The target is archease, a protein from candidate phyla bacteria, or possibly one domain of it: MEYRLLDDTGDLGIEVKGEDFSKLFENLGNSIYDIMLKREDVFISKIERDTLKEDSLEDLLIKFSNMIIYKLECKRFVGKIVKADFKKSKKFFVVDYKIFGERFVPSRHFIKNVFKAATYHNFEMVEDEKYKKVKIYFDL

The starting design is a helical minibinder of 66 residues: RPPLSDEEHAALVEEVWEALEARYGEAGAEALTRHARRYADGYRLEFEEVLRELLTPEGLEALMAQ

The site combines a target loop, Phe43 to Lys46, with nearby strands. It offers the hydrophobic side chains of Phe43, Ile44, Ile47 and Phe100 amid the positive charges of Lys46, Arg49 and Lys98. The binder lays its first helix across this patch, with support from its second and third. Every structure and binding outcome here is computed, and nothing has been measured.

The first step swaps binder Pro57 to Glu in the fourth helix, where the proline has no lasting contact with the target. With this swap, the binder is predicted to bind about as strongly as before. The glutamate makes no steady contact either, and the starting design remains the current lead.

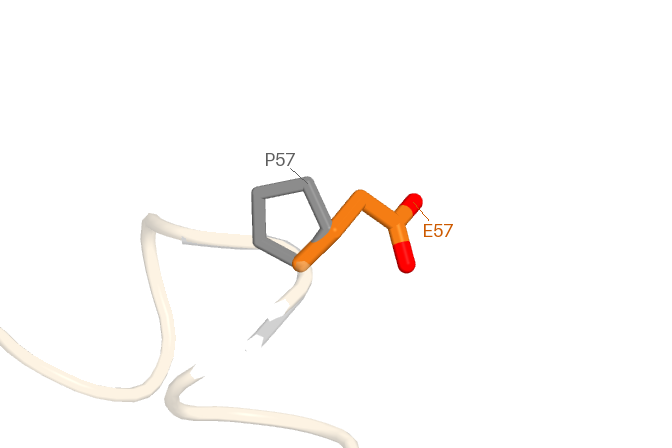
Pro57 to Glu, with the old side chain gray and the new one orange; target residues, blue in close-ups, are too distant to appear. Here and below, any dashes link polar atoms that lie close in one sampled model; a bond that most other predictions lack is treated as absent in the text.

Next comes Ala10 to Tyr in the first helix, where the alanine rests against target Phe100. Modelled binding moves neither up nor down. The tyrosine meets target Ile44 and Ile81 instead, perhaps trading one hydrophobic contact for its equivalent. The swap is not kept.

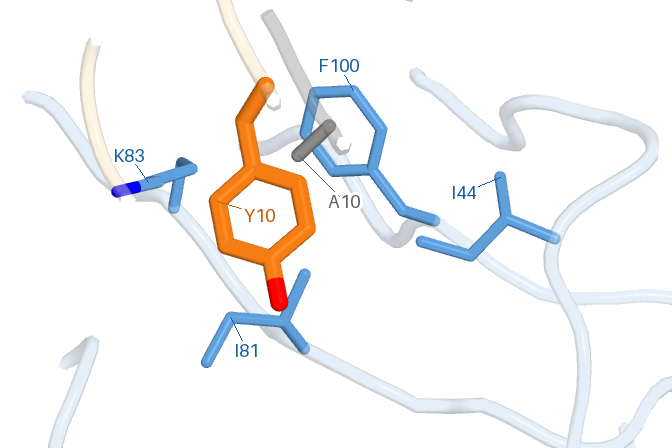
Ala10 to Tyr, with target Ile44, Ile81, Lys83 and Phe100.

Asp6 to Lys changes a binder residue that only grazes target Ile44, Lys80 and Ile81. It renders the binder less potent in the prediction, and no reliable pose emerges. A positive charge near target Lys80 may be unwelcome, and Asp6 stays.

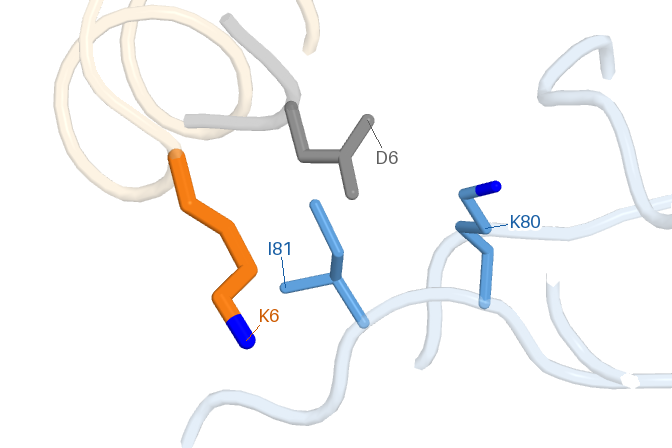
Asp6 to Lys, with target Lys80 and Ile81.

The next step pairs Glu14 to Arg with Arg34 to Tyr. Binder Glu14 lies against target Ile47 and Phe100 and forms a salt bridge with Lys98, while Arg34, in the second helix, sits near the like charge of target Arg103. The predicted grip loosens, and the pair is dropped. The variant cannot be placed with confidence. Reversing the charge beside target Lys98 is a plausible cause, though this step cannot separate the swaps.

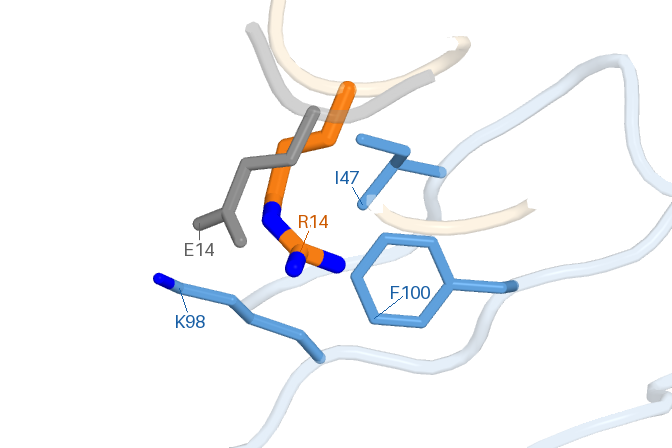
Glu14 to Arg, laid onto the earlier pose, with target Ile47, Lys98 and Phe100.

Glu18 to Asp then arrives with Arg34 to Trp. Glu18, in the first helix, just brushes target Arg49, and binder Arg34 still faces target Arg103. The computed verdict is an improvement, making this the current lead. Asp18 forms a salt bridge with target Arg49, as binder Glu14 now does too, and Trp34 leans on target Arg103. Better charge pairing and relief from repulsion could both contribute.

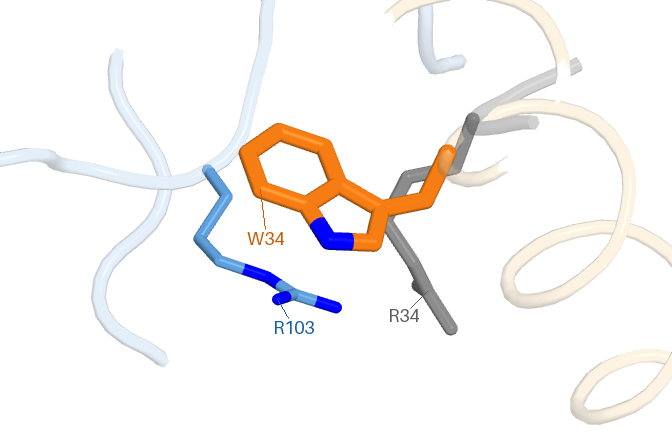
Arg34 to Trp, with target Arg103.

His9 to Ile and Asp18 to Trp follow together. His9, in the first helix, touches target Phe43 and Ile44 and hydrogen bonds to the Ile44 backbone; Asp18 pairs with target Arg49. So edited, the binder is expected to bind less strongly. Ile9 still touches target Ile44 and Trp18 lies against Arg49, but the hydrogen bond is gone, as are the bridges to Arg49 from binder positions 14 and 18. Packing seems a poor substitute for these polar contacts, and neither swap is kept.

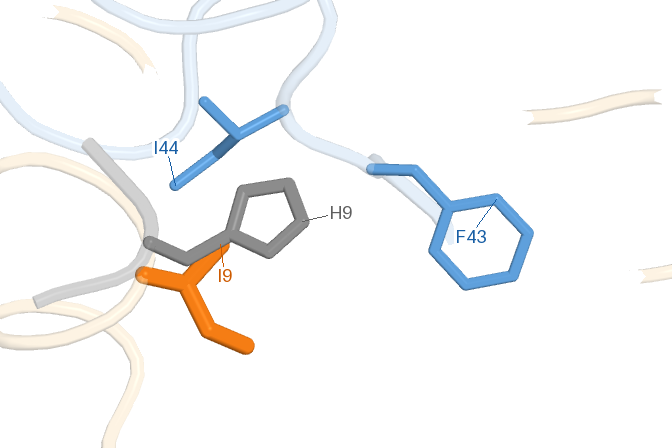
His9 to Ile, with target Phe43 and Ile44.

Asp18 to Gln alters that same partner of target Arg49, this time alone. Per the model, binding moves downward. The neutral glutamine hardly reaches the arginine, and binder Glu14 loses its bridge to it as well. Negative charge appears to matter here, and Asp18 stays.

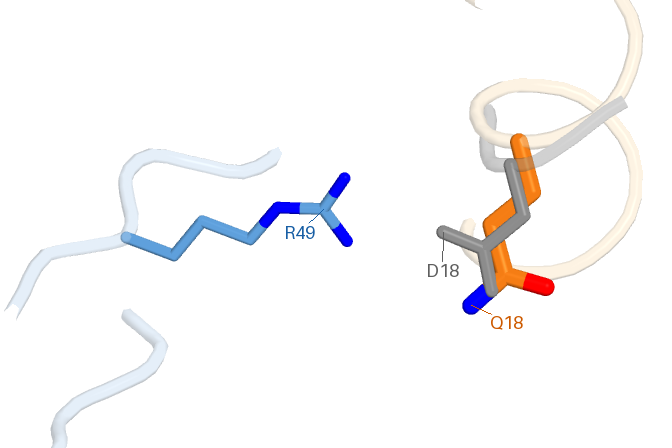
Asp18 to Gln, with target Arg49.

Next are Ala10 to Phe and Thr33 to Arg. Ala10 sits on target Phe100, while Thr33, in the second helix, skims target Ser45. The pair renders the binder far less potent in the prediction and is discarded. There is no trustworthy pose to inspect. Either larger side chain might crowd the interface, and the arginine adds positive charge near an already positive site.

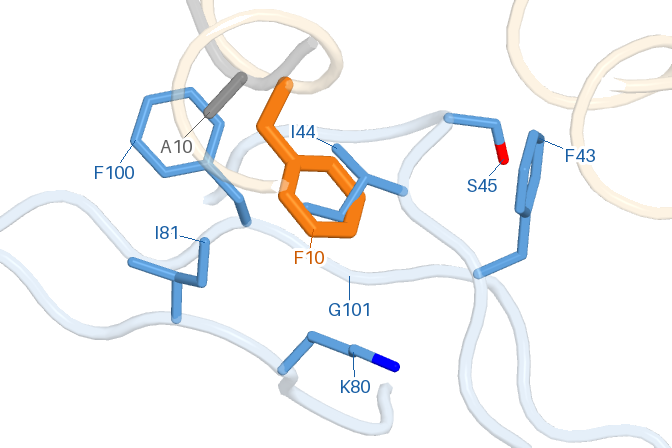
Ala10 to Phe, laid onto the earlier pose, with target residues including Phe43, Ile44, Ile81 and Phe100.

Glu30 to Tyr replaces a second-helix residue that forms salt bridges with target Lys46 and Arg103. The modelled grip loosens. Tyrosine lies against Lys46 but cannot balance either charge, which probably accounts for the loss. Glu30 is retained.

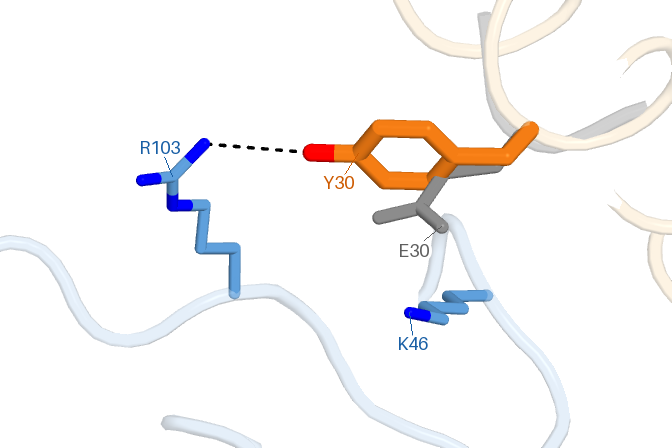
Glu30 to Tyr, with target Lys46 and Arg103.

Glu14 to Arg now comes by itself. In the current lead, this glutamate touches target Ile47 and Phe100 and bridges to Arg49 and Lys98. The prediction is a large setback, and the swap is rejected. No dependable pose results, but the likely reason is simple: a positive side chain replaces the acid between positive target residues.

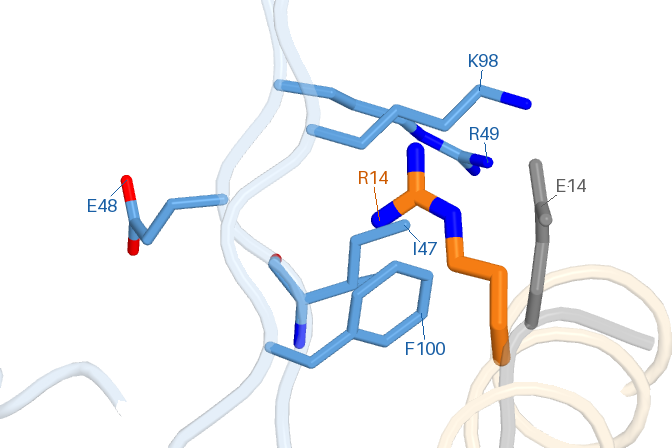
Glu14 to Arg, laid onto the earlier pose, with target Ile47, Glu48, Arg49, Lys98 and Phe100.

Ala29 to Gln changes a second-helix position with no consistent target contact. With this swap, the binder is predicted to bind far more strongly, and it becomes the current lead. Gln29 itself only grazes target Arg49. Elsewhere, binder Val13 picks up target Ile47 and binder Arg44 meets target Phe43, while binder Val13 and Glu30 lose contacts with target Lys46, and Trp34 leaves target Arg103. The binder may settle differently, but the contacts do not explain so large a gain.

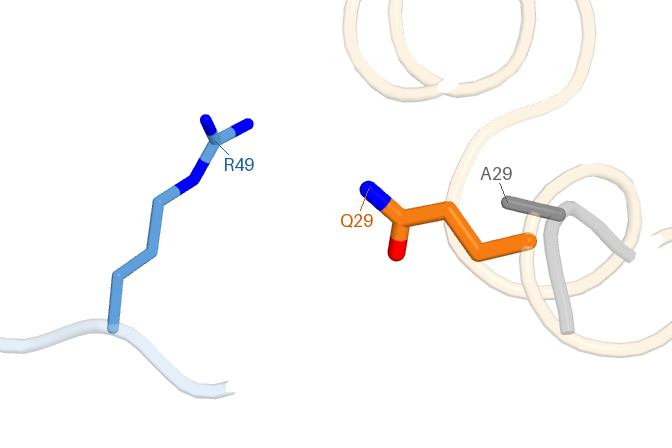
Ala29 to Gln, with target Arg49.

Val13 to Phe enlarges a first-helix residue nestled against target Ile44, Ser45 and Ile47. The predicted grip loosens sharply. The ring keeps those neighbours and adds target Lys46, yet binder His9 loses its backbone hydrogen bond and its contact with target Phe43, and binder Ala10 parts from target Ile44. The extra bulk may prop the helix away from the loop. Val13 stays.

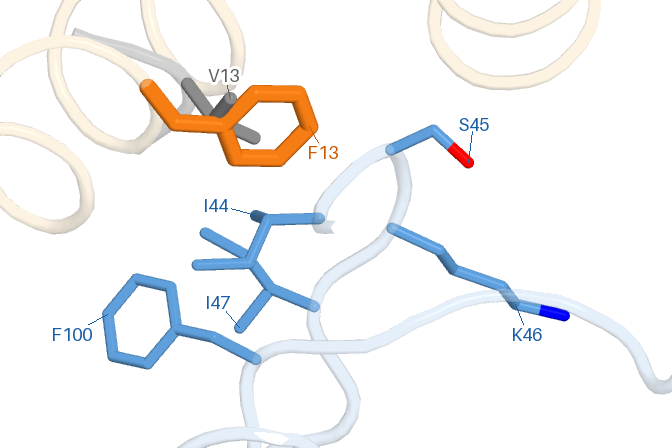
Val13 to Phe, with target Ile44, Ser45, Lys46, Ile47 and Phe100.

Asp18 to Gly removes a side chain paired with target Arg49. Computed binding moves steeply downward. Glycine makes no lasting contact, and the bridge from binder Glu14 to Arg49 disappears again. Besides lacking the charge, glycine may make the helix less stable. The current lead is unchanged.

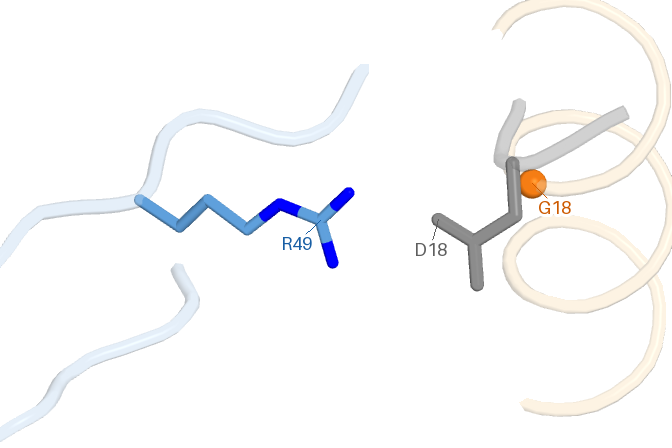
Asp18 to Gly, with target Arg49.

The next step combines Arg37 to Gln and Arg44 to Phe. Arg37, in the second helix, has no steady target partner at this point; Arg44, in the third, rests on target Phe43. The swaps render the binder far less potent in the model, and both are dropped. Without a reliable pose, the cause remains unclear.

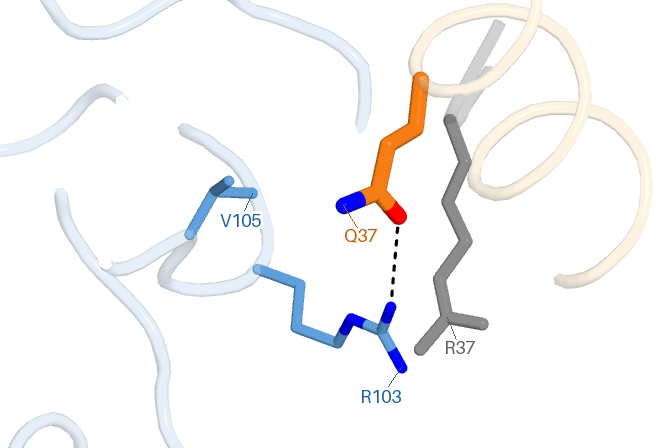
Arg37 to Gln, with target Arg103 and Val105.

Ala10 to Tyr returns, joined by Asp41 to Asn. Ala10 now touches target Ile44 and Phe100, while Asp41, in a binder loop, has no regular contact. The predicted result is a large setback. Tyr10 adds target Ile81 and Asn41 brushes the target around Phe43 and Arg108, but binder His9 loses its hydrogen bond and its hold on Phe43. Tyrosine was tolerated in the starting design, so the cause could be Asn41, the changed surroundings, or both. Neither swap is kept.

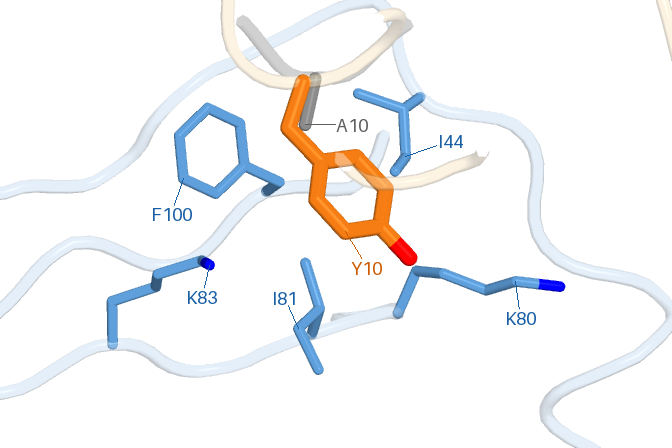
Ala10 to Tyr, with target Ile44, Lys80, Ile81, Lys83 and Phe100.

Glu53 to Arg reverses a charge in the third helix, at a position without steady target contact. The modelled grip tightens, and this becomes the current lead. Arg53 does not engage the target either, although binder Ala40 now meets target Phe43 as His9 lets go of it. The effect is presumably indirect, and the contacts offer no clear explanation.

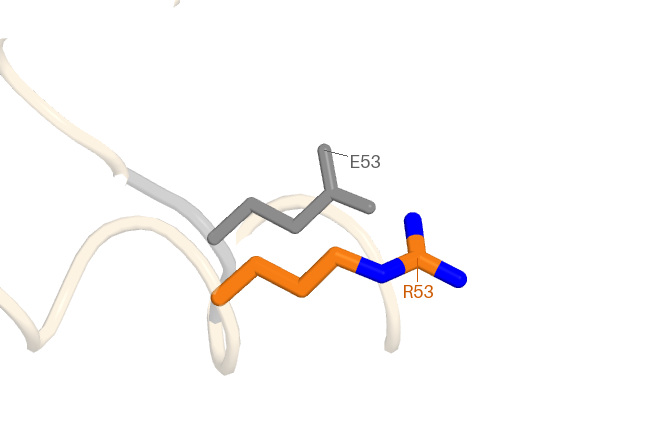
Glu53 to Arg, with no target residue near enough to draw.

That design is the best overall, predicted to bind far better than the start. It carries Glu18 to Asp, Ala29 to Gln, Arg34 to Trp and Glu53 to Arg: RPPLSDEEHAALVEEVWDALEARYGEAGQEALTWHARRYADGYRLEFEEVLRRLLTPEGLEALMAQ

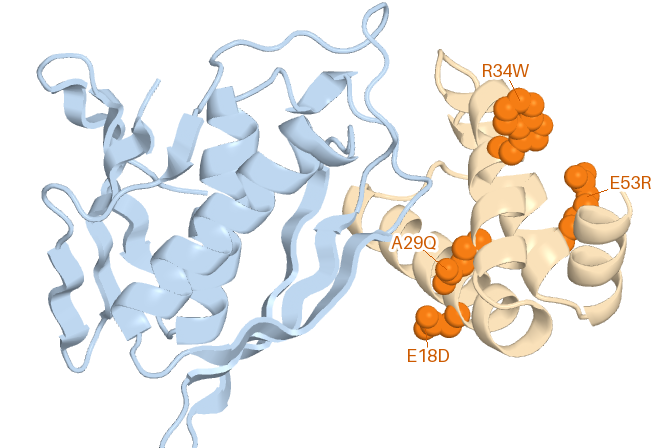
The final complex, with the target pale blue, the binder pale orange and the changed side chains as orange spheres.

For this target, the predictions favor a helix that presents acids to the positive strand residues. Binder Glu14 pairs with target Arg49 and Lys98, Asp18 and Glu21 join it at Arg49, and Glu7 reaches target Lys83. The same helix fits closely over the hydrophobic patch, with a small Ala10 on target Phe100, a compact Val13 by Ile44 and Ile47, and His9 hydrogen bonded to the Ile44 backbone. Larger rings sit nearby: binder Trp17 covers target Lys46 and Ile47, and binder Phe47 joins Ala40 against target Phe43.

The predictions also favor Gln29 and Arg53, so binder positions with little direct contact deserve a look. They argue against positive charge at binder positions 6 and 14, neutral replacements for Asp18, tyrosine in place of Glu30, a bulky ring at position 13, and changes that cost His9 its hydrogen bond.